The target is a PIN domain-containing protein from Cytophagales.

Target sequence: MKPIIVVDANILMSALITQQGKIAFALLEASERYRLVSCHFLYVELFKHKDKLVKLSGLDEPDFLDFLLGILNRVEFQSESLLPVDVVNKARLLVADIDPRDIYYVALTIHLRARLWTGDRKLAEALQKKGISFLCSTADVLS

Starting nanobody, numbered sequentially along the chain: EVQLVESGGGLVQAGGSLRLSCVASGITVSSAHLAWYRQPPGNERDWVATIFKSTIKYADSVKGRFTVSRDNAKNTLYLQMNSLEPEDTATYYCWDILNPIWGQGTLVTVSS

The two are predicted to dock like this:
């Protein structure tokens, strides 16, 4: 049974912008060894920034969307409406003062007893000071 | 099952040319996102070029010297390498970036 890693929108956006980059490679390699899981809020974040992502990717829009669908097919999505309220509240207390956009990714991580893949050093440092150890880096995913 | 088989490597003098081939099965080259990577002796794999359906991207180190193309009838991806330098010495791999399966690669040695 494959261990679970929760991915946030920043990981996917990095893969979409730099298709030959380390994060894109790590995501695709990790999808063979881990269950990559996220919540539907990730779609909202991606589509909010779609035009910027197309521009930064250096791809025309059809190629960008085709690659995006390929990446999304590697991720399992779960509805945040199924997360227990007490878990969501615990996540809010942990991260609302840091970045409220991370609430659902953190709540999903806690609920699944998983690790959260993030490149956000501010988030990682702040949560470490709060005694939280479920974050992992791109280097951790590759090891 | 996807399979990519590289060939066309060999020994060449600096300034020379080689064309590498990557024969695909299990995927259609015209609709896949395919890349060339290389691994110099004793070093990590480096990205060389990627071909999407309409976009082609190259690493700065090979721009103007290397060209990616494909032959849909033969389901084959090509890497034309011109003006080769000793720094181009590596094992070259072709790779489906949405389906990261490694082959044996093909060795290119550029002598001075």
């Amino acid at each position: 049974m494959k261990p679970i890693i929760v991915v946030d929108a920043n990981i996917l956006m990095s893969a979409l912008i730099t298709q030959q980059g380390k994060i894109a490679f790590a995501l695709l390699e990790a999808s063979e060894r881990y269950r990559l899981v996220s919540c539907h809020f990730l779609y909202v974040e991606l589509f909010k920034h779609k035009d910027k992502l197309v521009k930064l990717s250096g791809l025309d829009e059809p190629d960008f969307l085709d690659f995006l669908l390929g990446i999304l097919n590697r991720v399992e999505f779960q509805s945040e409406s199924l997360l227990p309220v007490d878990v969501v509240n615990k996540a809010r207390l942990l991260v609302a003062d840091i970045d409220p956009r991370d609430i659902y990714y953190v709540a999903l991580t806690i609920h699944l007893r998983a690790r959260l893949w993030t490149g956000d050093r501010k988030l990682a440092e702040a949560l470490q000071k709060k005694g939280i150890s479920f974050l992992c880096s791109t280097a951790d995913v590759l090891s | 099952e996807v399979q990519l088989v590289e060939s066309g490597g060999g020994l060449v003098q600096a300034g020379g040319s080689l064309r590498l081939s990557c024969v695909a099965s299990g995927i259609t080259v015209s609709s896949a996102h395919l890349a060339w990577y290389r691994q110099p002796p004793g070093n990590e794999r480096d990205w060389v070029a990627t071909i999407f359906k309409s976009t082609i991207k190259y690493a700065d180190s090979v721009k103007g010297r290397f060209t990616v193309s494909r032959d849909n009838a033969k389901n084959t991806l090509y890497l034309q390498m011109n003006s080769l330098e000793p720094e181009d010495t590596a094992t070259y791999y072709c790779w489906d970036i949405l389906n990261p399966i490694w082959g044996q690669g093909t060795l290119v040695t550029v002598s001075s």

All structures and effects on binding described here are computed, not measured.

## Step 1: Leu98→Gln and Pro100→Asp

The CDR3 mutations Leu98→Gln and Pro100→Asp are computed to be strongly unfavorable, and no reliable complex emerges. Originally, Leu98 rests against the target's Phe67 and Gly70, its backbone hydrogen-bonded to target Arg74, while Pro100 meets target Leu28. Polar side chains probably suit this largely nonpolar helical surface poorly.

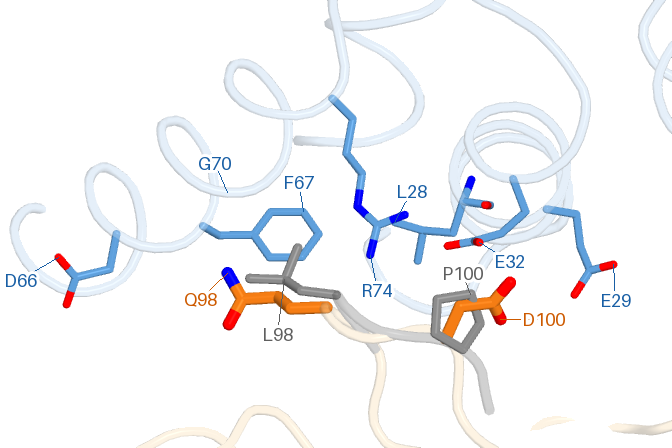
Leu98→Gln and Pro100→Asp near target Leu28, Phe67, Gly70 and Arg74, with old side chains gray, new ones orange and target residues blue. The close-ups each come from a single predicted structure, whose polar contacts are dashed; the text follows the consensus of the predictions, so the two can differ.

## Step 2: Phe52→Asn and Leu98→Ala

Pairing Phe52→Asn with Leu98→Ala comes out far behind in the prediction, without a dependable binding mode. In CDR2, Phe52 lies against the target's Gln19, Leu59, Asp63 and Phe67. Both replacements are smaller, so the likely cost is lost nonpolar contact on either side of target Phe67.

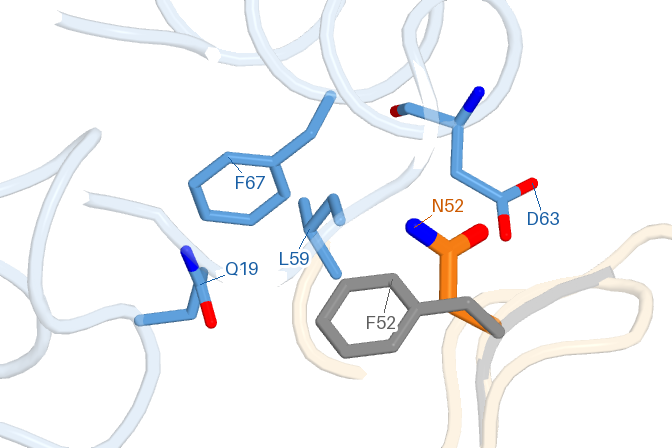
Phe52→Asn, laid onto the earlier design's pose, with target Gln19, Leu59, Asp63 and Phe67.

## Step 3: Thr55→Val

Thr55→Val alone is computed to be highly unfavorable, leaving the binder's placement uncertain. Thr55, in CDR2, touches target Leu59 and hydrogen-bonds to target Asp63 through both backbone and side chain. Valine has nearly the same shape but a methyl in place of the hydroxyl, which suggests that the hydroxyl's bond is important.

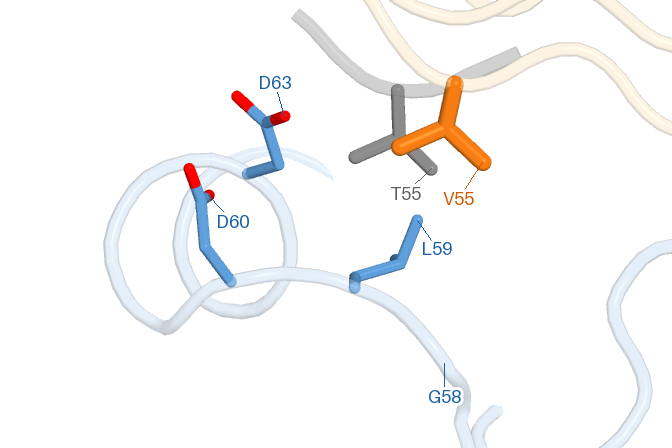
Thr55→Val beside target Leu59, Asp60 and Asp63.

## Step 4: Phe52→Met and Pro100→Leu

Phe52→Met with Pro100→Leu comes out ahead in the prediction, and both are carried forward. Met52 keeps phenylalanine's partners, while Leu100 reaches beyond target Leu28 to Phe25 and Glu29. The binder's Tyr37 and Thr55 gain hydrogen bonds to the backbones of target Gln20 and Asp60, respectively, although its Trp102 leaves target Phe25. Flexible nonpolar side chains may let the surfaces fit more closely, but the credit cannot be divided.

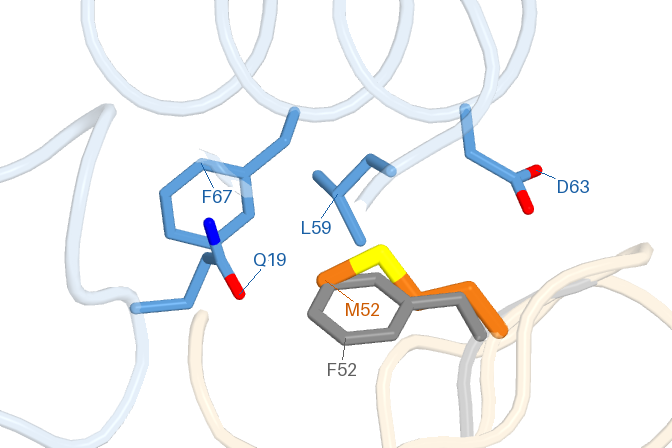
Phe52→Met among target Gln19, Leu59, Asp63 and Phe67.

## Step 5: Ser31→Thr and Ser54→Tyr

Together, Ser31→Thr and Ser54→Tyr are computed to be favorable, and both join the best design so far. In CDR1, Ser31 only grazes target Asp66, and Thr31 has no lasting contact. In CDR2, Tyr54 gives up serine's side-chain hydrogen bonds to target Asp60 and Asp63, instead lying across these residues and Pro62 while keeping the backbone bond to Asp63. Met52 slips off target Gln19 and Phe67. Aromatic rings stack well on proline, a plausible but unisolated source of the gain.

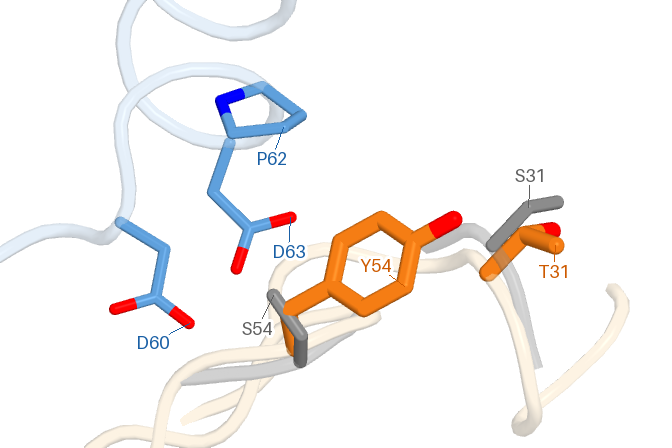
Ser54→Tyr and Ser31→Thr, shown with target Asp60, Pro62 and Asp63.

## Step 6: His33→Asn and Lys57→Ser

With His33→Asn and Lys57→Ser, the design falls behind in the prediction. His33, in CDR1, hydrogen-bonds to target Asp66 and touches target Phe67, whereas asparagine only brushes them. Lys57, in CDR2, hydrogen-bonds to the target's Gln19 and the backbone of its Ser57, and serine holds neither. Both replacements appear too short.

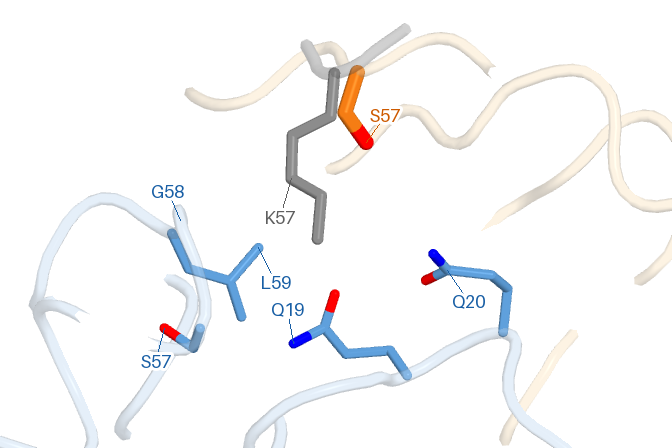
Lys57→Ser near target Gln19 and Ser57.

## Step 7: Tyr54→Lys

Tyr54→Lys is computed to be unfavorable. Lysine might seem a natural partner for target Asp60 and Asp63, but it forms no salt bridge and keeps only the backbone bond to Asp63. Losing the ring's cover over these residues and target Pro62 seems to outweigh Met52's renewed contact with target Gln19 and Phe67.

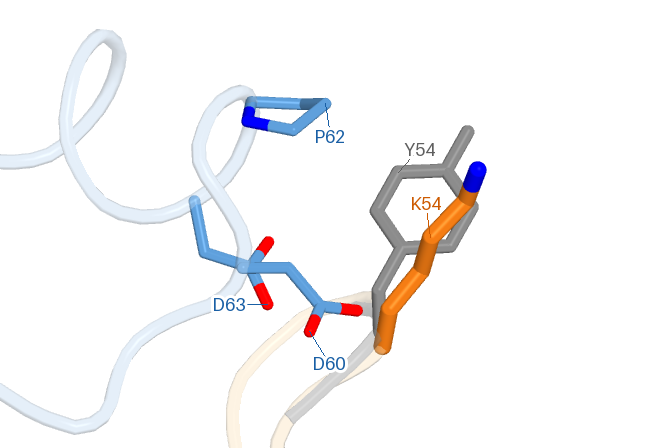
Tyr54→Lys beside target Asp60, Pro62 and Asp63.

## Step 8: Thr55→Pro and Leu100→Asn

The prediction puts Thr55→Pro with Leu100→Asn far behind. Proline has neither a hydroxyl nor a backbone NH, and although it still touches target Leu59, the hydrogen bonds to target Asp60 and Asp63 vanish. Neighboring Tyr54 also loses target Pro62. Asn100 stays against target Leu28 and hydrogen-bonds to Glu29, so the disruption of CDR2 is the likelier cause.

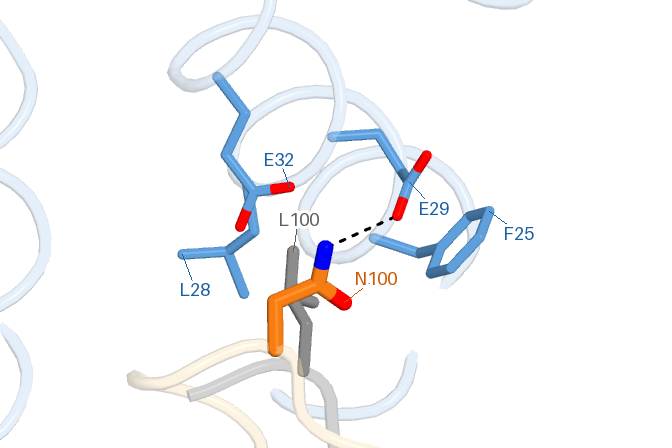
Leu100→Asn near target Phe25, Leu28, Glu29 and Glu32.

## Step 9: Thr55→Lys and Leu98→Gly

Thr55→Lys plus Leu98→Gly is computed to be very unfavorable, and the complex cannot be modelled with confidence. Lysine replaces the short hydroxyl-bearing side chain beside target Asp63, and glycine removes the one that covers target Leu28, Phe67 and Gly70. Either loss could be responsible.

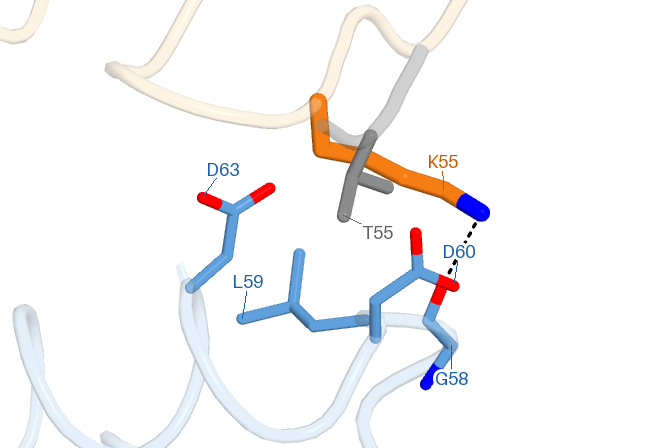
Thr55→Lys beside target Leu59, Asp60 and Asp63.

## Step 10: Met52→Tyr and Lys57→Trp

Met52→Tyr and Lys57→Trp come out far behind in the prediction, with no trustworthy pose. Tryptophan removes the amine that bonds to target Gln19 and Ser57. Tyrosine adds a rigid ring and a hydroxyl where methionine meets target Leu59 and Asp63. Since the starting design accommodates phenylalanine here, a ring alone is an unlikely explanation.

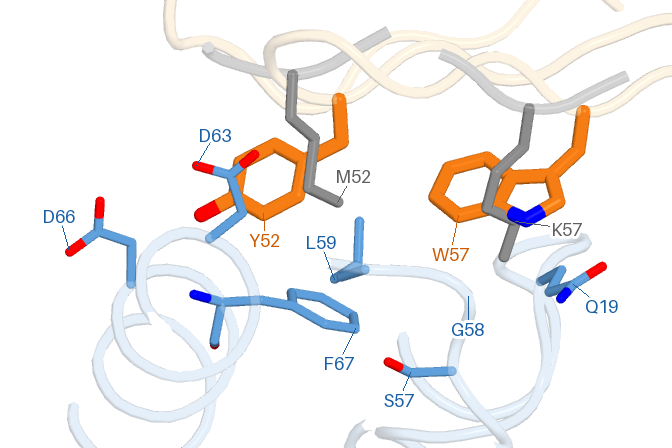
Lys57→Trp and Met52→Tyr near target Gln19, Ser57, Leu59 and Asp63.

## Step 11: Tyr54→Phe and Leu98→Arg

Combining Tyr54→Phe with Leu98→Arg is computed to be about neutral, so neither is kept. Phe54 reproduces tyrosine's contacts, suggesting that the hydroxyl is dispensable. Arg98 keeps the backbone bond to target Arg74 but trades leucine's nonpolar contacts for a salt bridge with target Asp66. Meanwhile His33 loses Asp66, and the binder's Ile97 loses target Phe67. The gains and losses may simply cancel.

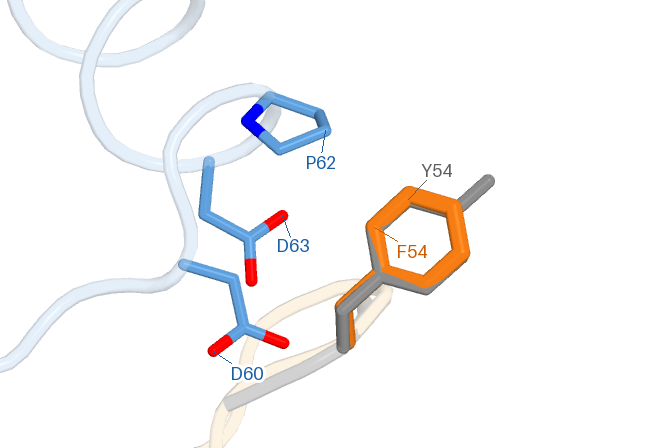
Tyr54→Phe against target Asp60, Pro62 and Asp63.

## Step 12: Tyr54→Ser and Leu100→Phe

Tyr54→Ser with Leu100→Phe comes out behind in the prediction. Ser54 recovers its hydrogen bonds to target Asp60 and Asp63 but leaves Pro62. Phe100 adds target Phe25 to Leu28 and Glu29, yet His33 and Tyr37 lose their hydrogen bonds, and Ile97 parts from target Phe67. The bulkier ring may shift the binder, though its effect is not isolated.

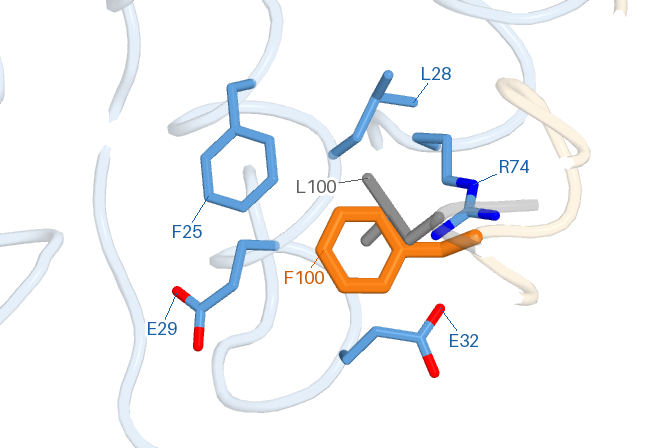
Leu100→Phe near target Phe25, Leu28 and Glu29.

## Step 13: Tyr54→Ser and Asn99→Lys

Tyr54→Ser with Asn99→Lys comes out level in the prediction and is not adopted. Serine again exchanges ring contacts for hydrogen bonds, and Met52 regains target Gln19 and Phe67. In CDR3, Asn99 has no stable partner, and Lys99 merely skims target Arg74. Serine can thus serve at position 54 in some settings, which cautions against crediting tyrosine alone in step 5.

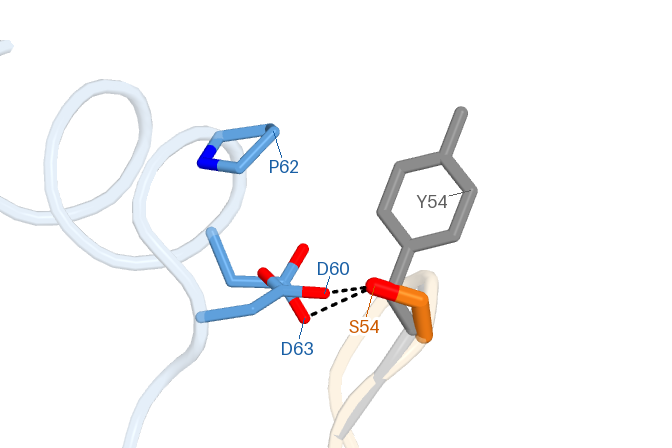
Tyr54→Ser beside target Asp60, Pro62 and Asp63.

## Step 14: Leu98→Phe

Leu98→Phe is computed to be favorable and becomes part of the best design so far. Phenylalanine keeps leucine's contacts with target Leu28, Phe67 and Gly70 and the backbone bond to Arg74, while extending onto Ile71 and Arg74. Because glycine has no side chain, target Gly70 probably leaves room for a broad ring to lie against the helix. His33 and Ile97 lose contact with target Phe67, but Met52 regains it, and Leu100 reaches target Glu32.

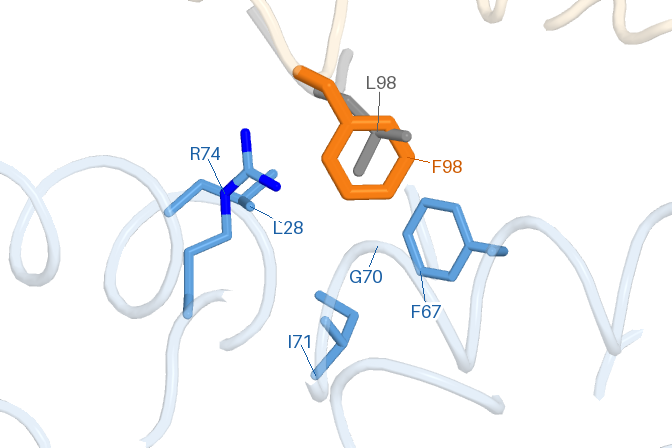
Leu98→Phe against target Leu28, Phe67, Gly70, Ile71 and Arg74.

## Step 15: Thr55→Ser and Leu100→Pro

Thr55→Ser together with Leu100→Pro is computed to be unfavorable. Ser55 preserves threonine's hydrogen bonds and its contact with target Leu59, as expected if the hydroxyl is what matters. Pro100, however, loses leucine's hold on target Leu28 and Glu32 and finds no steady substitute, making it the more probable cause.

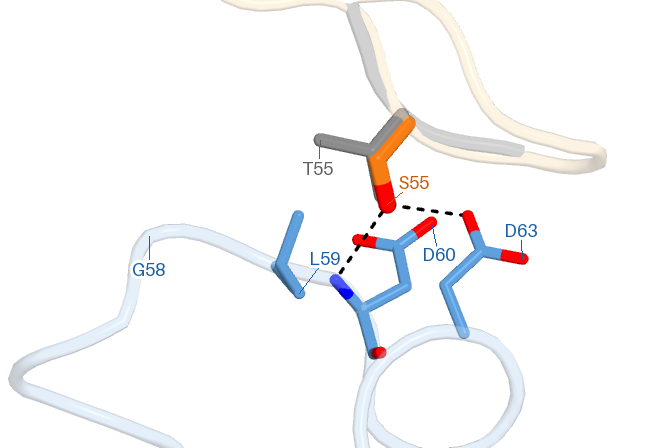
Thr55→Ser beside target Leu59, Asp60 and Asp63.

## Step 16: Tyr54→Gly and Leu100→Pro

In the prediction, Tyr54→Gly with Leu100→Pro trails by a wide margin. Gly54 retains only the backbone bond to target Asp63, and Pro100 touches target Glu29 instead of Leu28 and Glu32. The drop exceeds that of step 15, which shares the proline, so having neither a ring nor a hydroxyl at position 54 probably adds to the cost.

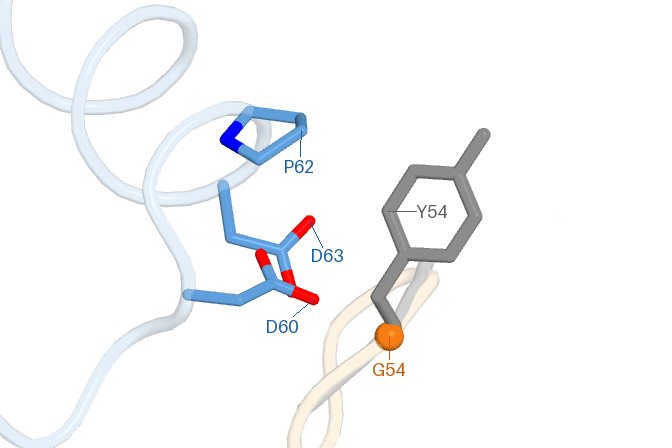
Tyr54→Gly beside target Asp60, Pro62 and Asp63.

## Step 17: Thr55→Ala and Phe98→Ile

Thr55→Ala and Phe98→Ile are computed to be strongly unfavorable, yielding no convincing complex. Alanine lacks the hydroxyl that bonds to target Asp63, and branched isoleucine may cover the surface around target Gly70 less well than a flat ring. Given step 3, the missing hydroxyl could be enough by itself.

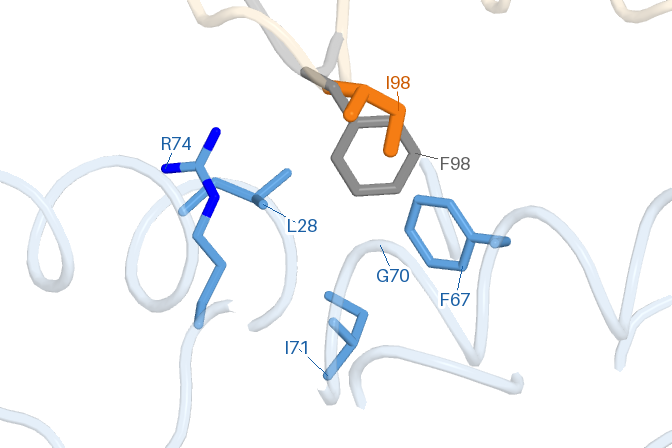
Phe98→Ile near target Leu28, Phe67, Gly70, Ile71 and Arg74.

## Step 18: Met52→Tyr and Phe98→Gln

Met52→Tyr with Phe98→Gln lands far behind in the prediction, and the binder's position is unresolved. Both mutations put polar groups where nonpolar side chains meet target Phe67. Each also appears in an earlier unfavorable pair, but neither is tested alone.

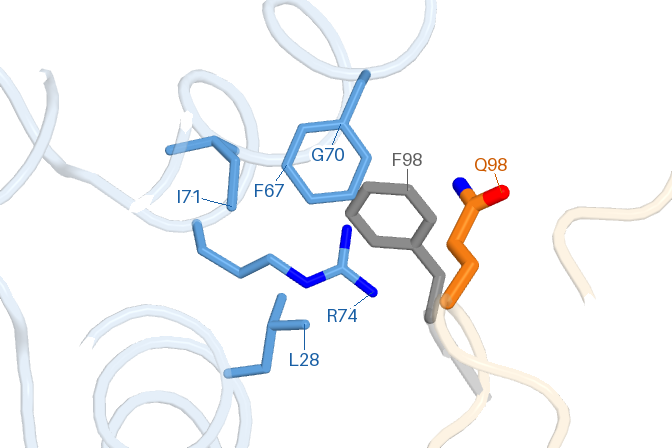
Phe98→Gln, laid onto the earlier design's pose, with target Leu28, Phe67, Gly70, Ile71 and Arg74.

## What the predictions favor

The best design overall comes from step 14 and carries Ser31→Thr, Phe52→Met, Ser54→Tyr, Leu98→Phe and Pro100→Leu. It comes out far ahead of the start in the prediction, with a confidently modelled interface.

Final sequence: EVQLVESGGGLVQAGGSLRLSCVASGITVSTAHLAWYRQPPGNERDWVATIMKYTIKYADSVKGRFTVSRDNAKNTLYLQMNSLEPEDTATYYCWDIFNLIWGQGTLVTVSS

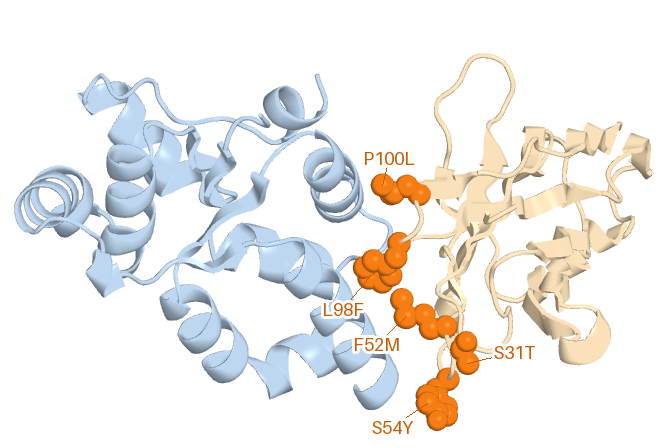
The final complex, with the target pale blue, the binder pale orange and side chains that differ from the start as orange spheres.

Around the target's Asp60 and Asp63, the predictions favor hydrogen bonds from the CDR2 backbone and a small hydroxyl-bearing residue at binder position 55, with threonine best supported. Position 54 suits an aromatic ring over target Pro62, although serine can be tolerated. Lys57 supplies the reach to bond with the target's Gln19 and Ser57.

On the target's nonpolar surface, they favor methionine at binder position 52 against Leu59 and Phe67, phenylalanine at 98 over Gly70 and Ile71, and leucine at 100 against Leu28. The binder's Trp47 and Trp95, never varied, complete the interface at target Gln20 and Phe25.

The clearest changes to avoid are removing the hydroxyl at 55 and placing lysine at 54, despite the acidic neighbors. Evidence from paired mutations also argues against asparagine or tyrosine at 52, small residues or glutamine at 98, a return to proline at 100, and replacing His33 or Lys57.